Substitutions in a minibinder against a cupin domain

The target is a cupin type-2 domain-containing protein.

Target sequence: MTVVTPDRMIVEEGSAENPCGPNQTLWISEAGGLTQFGAFIEILPAGSRSSIKHWHSAEDEMVFVLEGQITLVEGDTETLLKPGYAATFRAGDPTGHFLENRGEAATRCLVVGSRAPVDKITYPDHDRVCHRDRSLPSDIWTDGAGNPASSPYG

Starting binder sequence: LLDPKEVSFLRSDPSETDAEFLERIRRFFEENPEYIGDYRRVLIELGAHGRKFTLYPEADIDSIKAQVERVLRLAASPPRF

Structure prediction before any mutation:
Amino acid sequence: MTVVTPDRMIVEEGSAENPCGPNQTLWISEAGGLTQFGAFIEILPAGSRSSIKHWHSAEDEMVFVLEGQITLVEGDTETLLKPGYAATFRAGDPTGHFLENRGEAATRCLVVGSRAPVDKITYPDHDRVCHRDRSLPSDIWTDGAGNPASSPYG
Amino acid sequence: LLDPKEVSFLRSDPSETDAEFLERIRRFFEENPEYIGDYRRVLIELGAHGRKFTLYPEADIDSIKAQVERVLRLAASPPRF
Repeated sequence: MTVVTPDRMIVEEGSAENPCGPNQTLWISEAGGLTQFGAFIEILPAGSRSSIKHWHSAEDEMVFVLEGQITLVEGDTETLLKPGYAATFRAGDPTGHFLENRGEAATRCLVVGSRAPVDKITYPDHDRVCHRDRSLPSDIWTDGAGNPASSPYG
Repeated sequence: LLDPKEVSFLRSDPSETDAEFLERIRRFFEENPEYIGDYRRVLIELGAHGRKFTLYPEADIDSIKAQVERVLRLAASPPRF
């Protein structure tokens, strides 16, 4: 499918048990059958976070603000992002990051991430590593020492 | 302003494989061909985590199955990265 209209996106609604709060994800990449990267619109209500603080070993990520204002937390730095701003996170940069809506209105961001065959996602504040192999049916979780551990998402 | 047909599938059995789930969906549309191309929503709710996916209608069973396979791959990872 070449053209993906709003009514032809795959809509995901986040769990009430999500530690990052409620969200809605409008999947463009899967609607269009793309395989080499993910692309979606993320809608974050007031108080919600994009993710637990993390960084990727093998995948680049970009966030572009479409509507509202959202705080980027990156290491010890906080930056307010406005419509038209972009944040980029290079694969292998160990600076953990996430976005948080500290305002009163929902935000909308375009999020793009590459899809490597194998990736490690490190969660520095939770002592967790997600070992992703896209040929397998699910991710494998460990602590920082490599011992089996549970997902920090529950 | 049409009254859309809604079809939903819940996965609550942790022993059910992706292949078994896809077969439930395929069988539903094989047995109910009037829903193909006329449904507005397929809701997939996955396990205790309550992840919900809303799909757009397709023109045939093979296309419906392909869209569900893409959703299952999304659901194999945490909701955020």

All structures and binding effects described here are computed predictions, not experimental measurements.

The first mutant, P79D, leaves predicted affinity about the same. In the loop at the binder's C-terminal end, P79 only grazes target E12. With aspartate the pose shifts: the residue rests against target H54 and Y153 and hydrogen-bonds to Y123, Y153 and, through its backbone, R132. These additions bring no net benefit, so the starting sequence remains the working design.

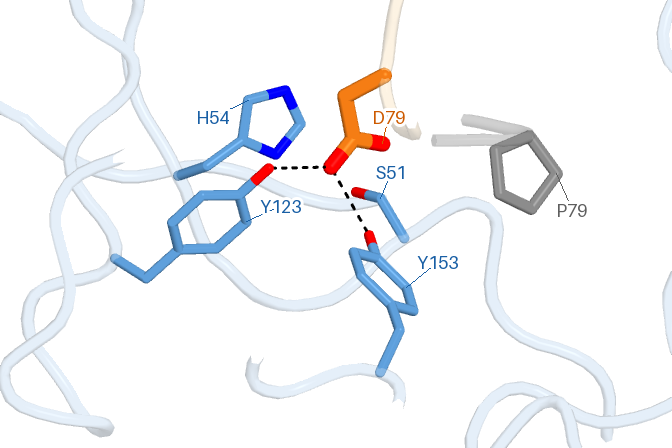
P79D with target S51, H54, Y123 and Y153 in blue, the old side chain in gray and the new in orange, with the old binder laid onto the new pose. In every panel, a dashed line is a polar contact in that particular model; the text follows the consensus of the predictions, so the two can differ.

P79S is predicted to be tolerated, without a gain, and is not kept. Serine lies against target Y153, while binder R80 picks up a hydrogen bond to target T25. Since proline, aspartate and serine rank alike, the proline ring seems dispensable here.

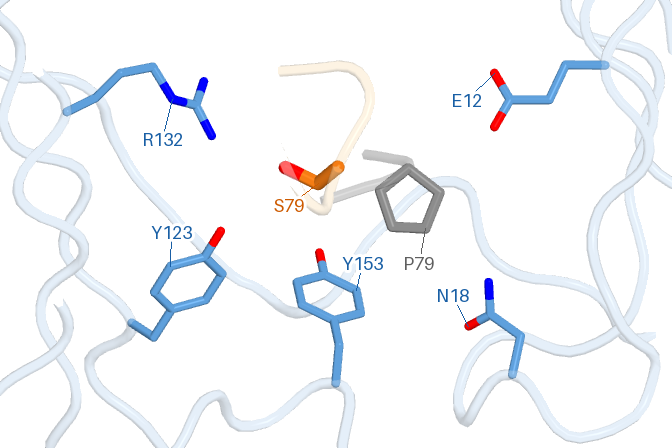
P79S with target E12, N18, Y123, R132 and Y153.

With S77V, in the same loop, computed binding goes down. Serine has only glancing contact with target R132 and D139, whereas valine presses against R132. A branched, nonpolar side chain may sit poorly beside these charged groups, as it has no hydroxyl to offer them.

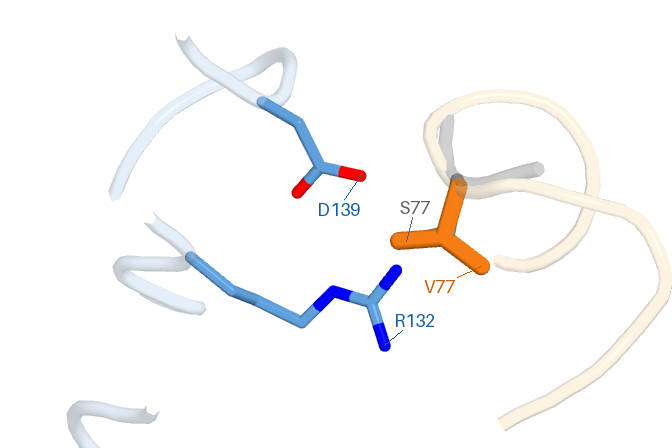
S77V with target R132 and D139.

Q67L is expected to enhance affinity. This position in the binder's second helix lies at the edge of contact: glutamine brushes target I10, and leucine brushes I10 and E30. The clearer changes are elsewhere, as binder L55 settles against target I10 and the backbone of binder Y56 hydrogen-bonds to target R8. Leucine plausibly helps form a more hydrophobic surface around that isoleucine. Q67L enters the working design.

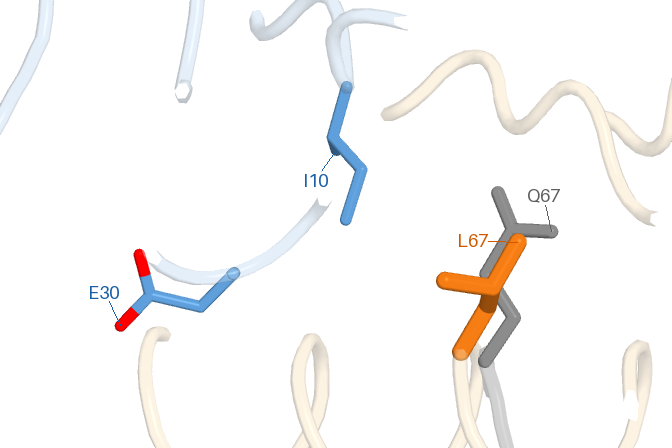
Q67L with target I10 and E30.

Predicted affinity decreases with R51Y. Arginine, on the binder's third strand, forms a salt bridge with target E12; tyrosine loses it and merely skims target E13 and S15. Farther away, binder S77 loses the hydrogen bonds it makes to target R132 and D139 in the working design. The missing charge pair is the simplest explanation, and R51 stays.

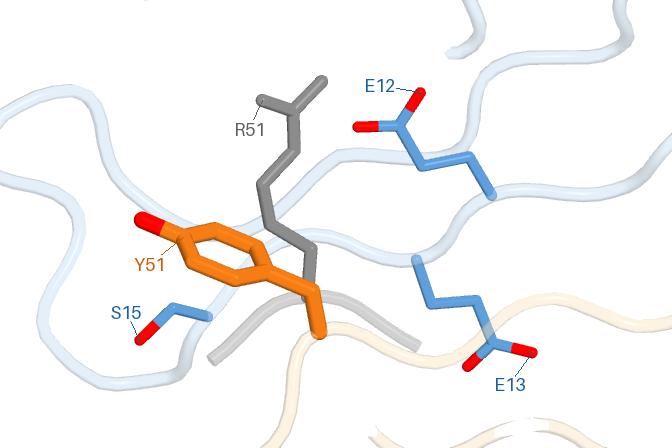
R51Y with target E12, E13 and S15.

The E58M mutant ranks lower than the working design. This loop glutamate has only marginal contact with target M1 and R8, and methionine finds no lasting partner. Nearby, binder Y56 loses its contact with target D7 and its backbone hydrogen bond to R8. A negative charge may help hold this loop near the target's arginine.

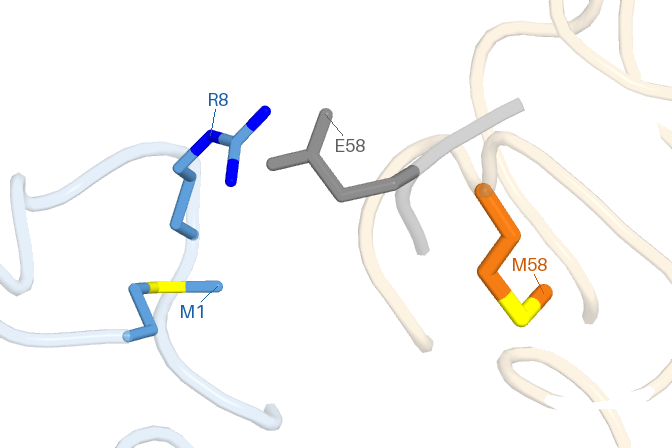
E58M with target M1 and R8.

R70L is predicted to be severely damaging. From the second helix, arginine lies along target E30 and G33 and donates a hydrogen bond to the E30 backbone. Leucine still meets E30, but its side chain cannot make that bond, and binder V71 loses contact with target I10. The long, polar arginine probably helps seat the helix.

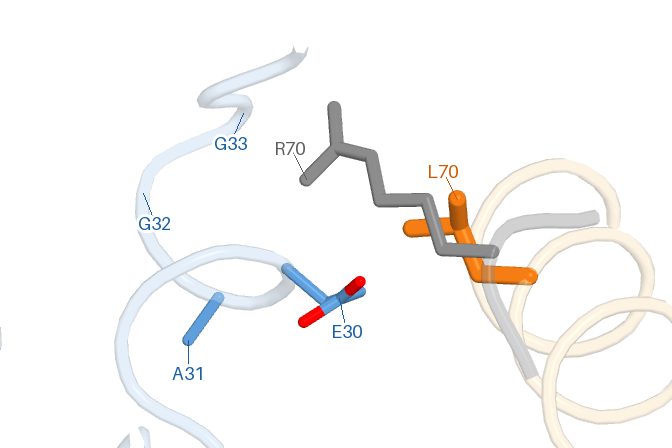
R70L with target E30, A31, G32 and G33.

Computed binding goes down sharply with P57T. The loop proline hardly reaches target R8, yet the mutant cannot be placed reliably on the target. Direct contacts do not explain so large a loss. Proline restricts the backbone, so it may set the shape of the loop that follows the third strand.

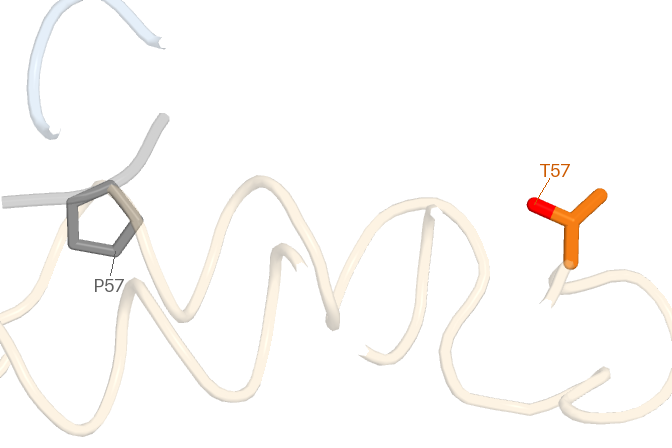
P57T, with the mutant laid onto the earlier design's pose.

With A48I, predicted affinity increases. Neither alanine nor isoleucine at this site on the binder's second strand keeps any contact with the target, so the effect appears indirect. Binder R41 gains a salt bridge with target D7, though it also nears the like-charged R8, and binder K52 comes to rest against target E13. Meanwhile, binder H49 and Y56 lose their backbone hydrogen bonds to target S15 and R8, respectively. Isoleucine favors strands and may adjust the binder's own packing. A48I joins Q67L in the working design.

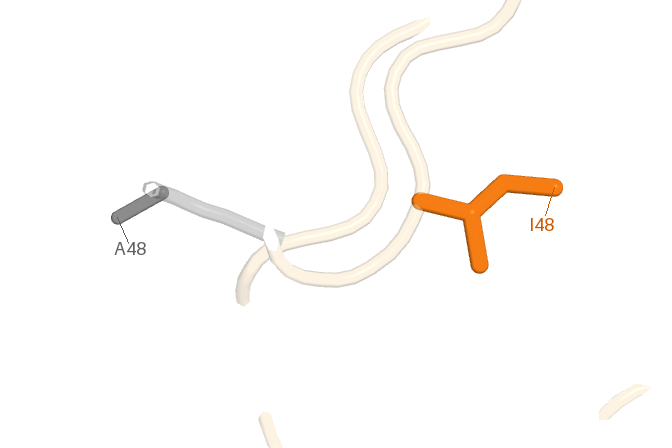
A48I, with the old binder laid onto the new pose.

L74R is expected to reduce affinity greatly. Leucine, in the second helix, nestles against target W27 and E30. Arginine keeps those neighbors but brings a positive charge close to target R115, and the salt bridge from binder R41 to target D7 disappears. Repulsion may contribute, along with the cost of placing a charge where a nonpolar side chain covered the tryptophan.

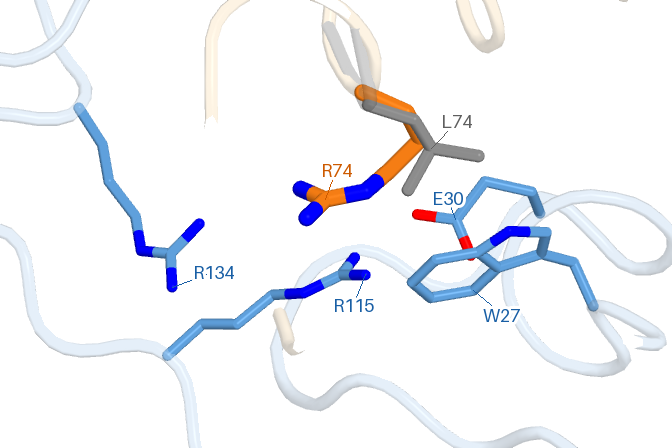
L74R with target W27, E30, R115 and R134.

R80K ranks about level with the working design. Arginine reaches from the terminal loop to form salt bridges with target E42 and E61, hydrogen-bond to S50 and lie against F40 and V111. Lysine retains only the contacts with F40 and E42, including the salt bridge. A long, positive side chain that reaches E42 may be sufficient, although arginine is retained.

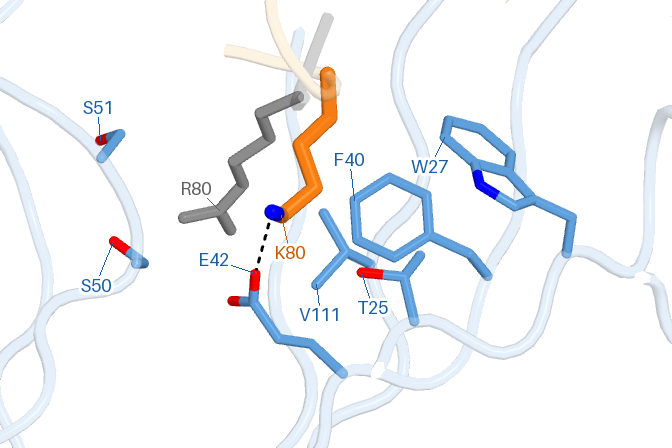
R80K with target T25, W27, F40, E42, S50, S51 and V111.

For V71L, computed binding goes down. Both side chains touch target I10 from the second helix. With leucine, binder F53 also reaches I10, but binder K52 and R70 lose their packing against target E13 and E30, respectively. The larger side chain seems to disturb the surrounding fit, even though it is also hydrophobic.

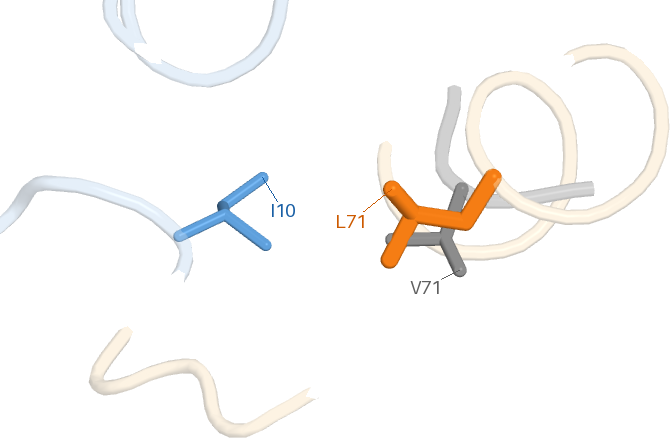
V71L with target I10.

F81Q is predicted to be tolerated, with no clear change in affinity. The binder's terminal phenylalanine sits against target F40, V111, V112 and G113, and its backbone hydrogen-bonds to R132. Glutamine instead meets target H54 and hydrogen-bonds to it. The polar contact may compensate for the lost packing, but the working design keeps F81.

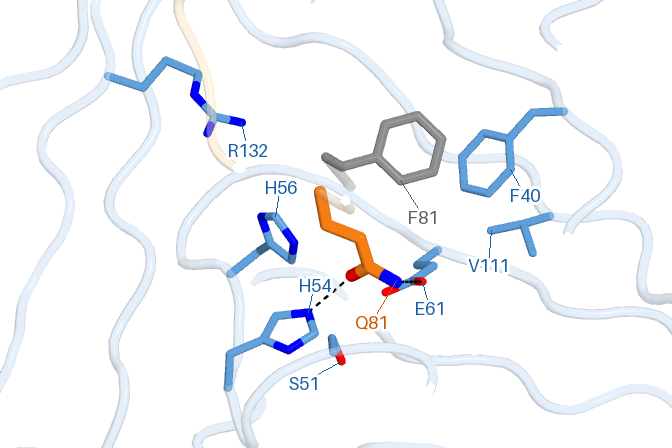
F81Q with target F40, S51, H54, H56, E61, V111 and R132.

Predicted affinity holds roughly steady with P78E. Proline, also in the terminal loop, leans on the aromatic target residues W141 and Y153. Glutamate exchanges that packing for backbone hydrogen bonds to target R132 and D139, while binder S77 loses its own bond to D139. The trade appears even and is not carried forward.

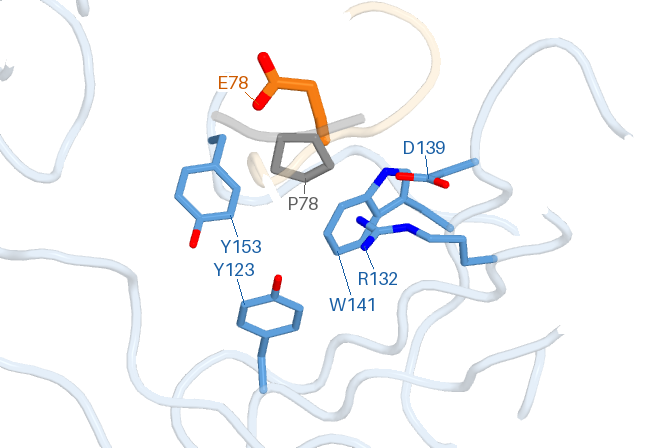
P78E with target Y123, R132, D139, W141 and Y153.

Y56F ranks far lower. Tyrosine, in the loop after the third strand, rests against target D7, and removing just its hydroxyl leaves the modelled complex without a dependable arrangement. The hydroxyl makes no evident hydrogen bond to the target, so the contacts leave this result unexplained. It might support the binder's own structure.

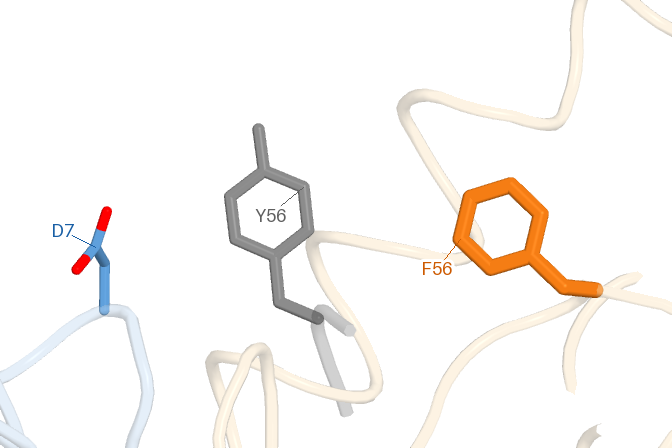
Y56F with target D7, the mutant laid onto the earlier design's pose.

E58D leaves computed binding essentially unchanged and is not adopted. In the current working design, this loop glutamate forms a salt bridge with target R8, and the shorter aspartate preserves it. Set beside the loss with methionine, this suggests that charge matters more here than length.

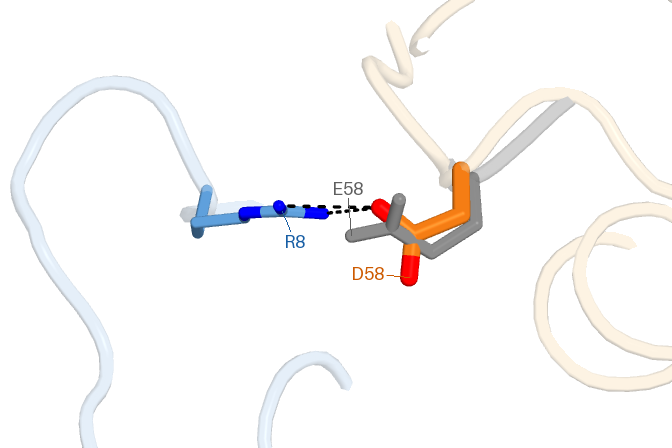
E58D with target R8.

The S77Y mutant ranks about the same as the working design. Serine hydrogen-bonds to target R132 and D139. Tyrosine instead lies along target R132, R134 and S138 and bonds to the backbone of D133, R134 and L136, while binder P78 loses contact with target W141 and Y153. Serine stays, but both residues offer a hydroxyl that valine lacks, which may be why they suit this loop position.

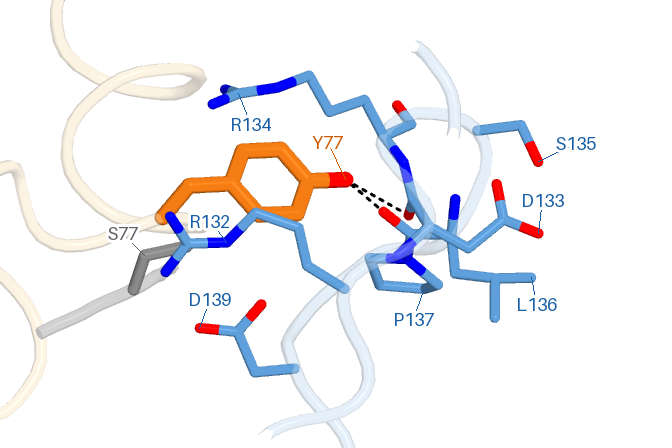
S77Y with target R132, D133, R134, S135, L136, P137 and D139.

Predicted affinity decreases steeply with L74E. Where leucine holds the second helix against target W27 and E30, glutamate yields no trustworthy placement of the binder. Repulsion from E30 is possible, but arginine also fares badly, so the likelier common cause is the loss of a nonpolar side chain.

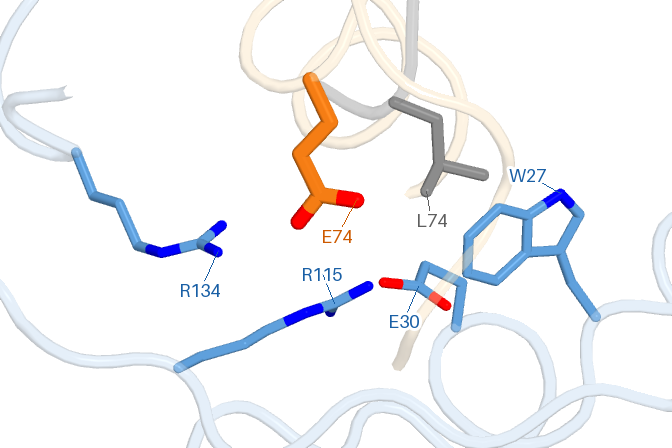
L74E with target W27, E30, R115 and R134, the mutant laid onto the earlier design's pose.

The best design overall is A48I/Q67L. It ranks far higher than the starting binder, and its interface is predicted with confidence.

Final binder sequence: LLDPKEVSFLRSDPSETDAEFLERIRRFFEENPEYIGDYRRVLIELGIHGRKFTLYPEADIDSIKALVERVLRLAASPPRF

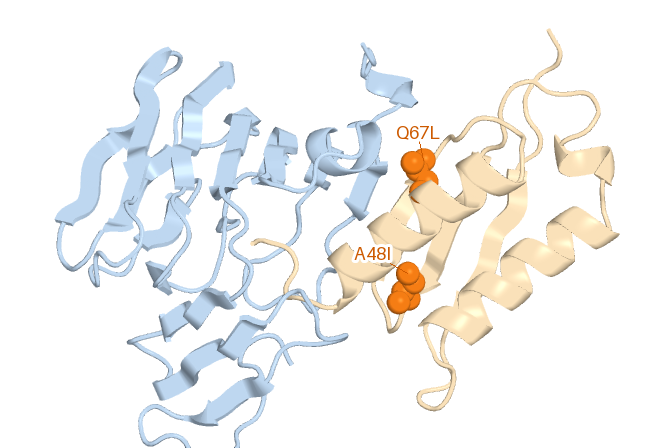
The final complex, with the target in pale blue, the binder in pale orange and the side chains changed by A48I/Q67L as orange spheres.

Against this target, the predictions favor a binder that pairs a strand with the target's strand and lays a helix beside it. The backbones of binder K52 and T54 hydrogen-bond to target E13 and V11, and a positive residue at binder position 51 complements target E12. On the helix, leucine at 67 and valine at 71 cover target I10, leucine at 74 meets target W27, and arginine at 70 bonds to the backbone of target E30. Isoleucine is preferred to alanine at binder position 48, despite having no steady contact with the target.

Near target D7 and R8, the favored binder has R41 paired with the aspartate, tyrosine at 56, proline at 57 and an acidic residue at 58. Its terminal loop makes extensive contacts but is more permissive: position 77 accepts serine or tyrosine, position 80 accepts arginine or lysine facing target E42, and positions 78, 79 and 81 tolerate the polar replacements tried.

The changes to avoid most, by these predictions, are a charge of either sign at binder position 74, leucine at 70, phenylalanine at 56 and threonine at 57. Tyrosine at 51, methionine at 58, leucine at 71 and valine at 77 are also expected to reduce affinity.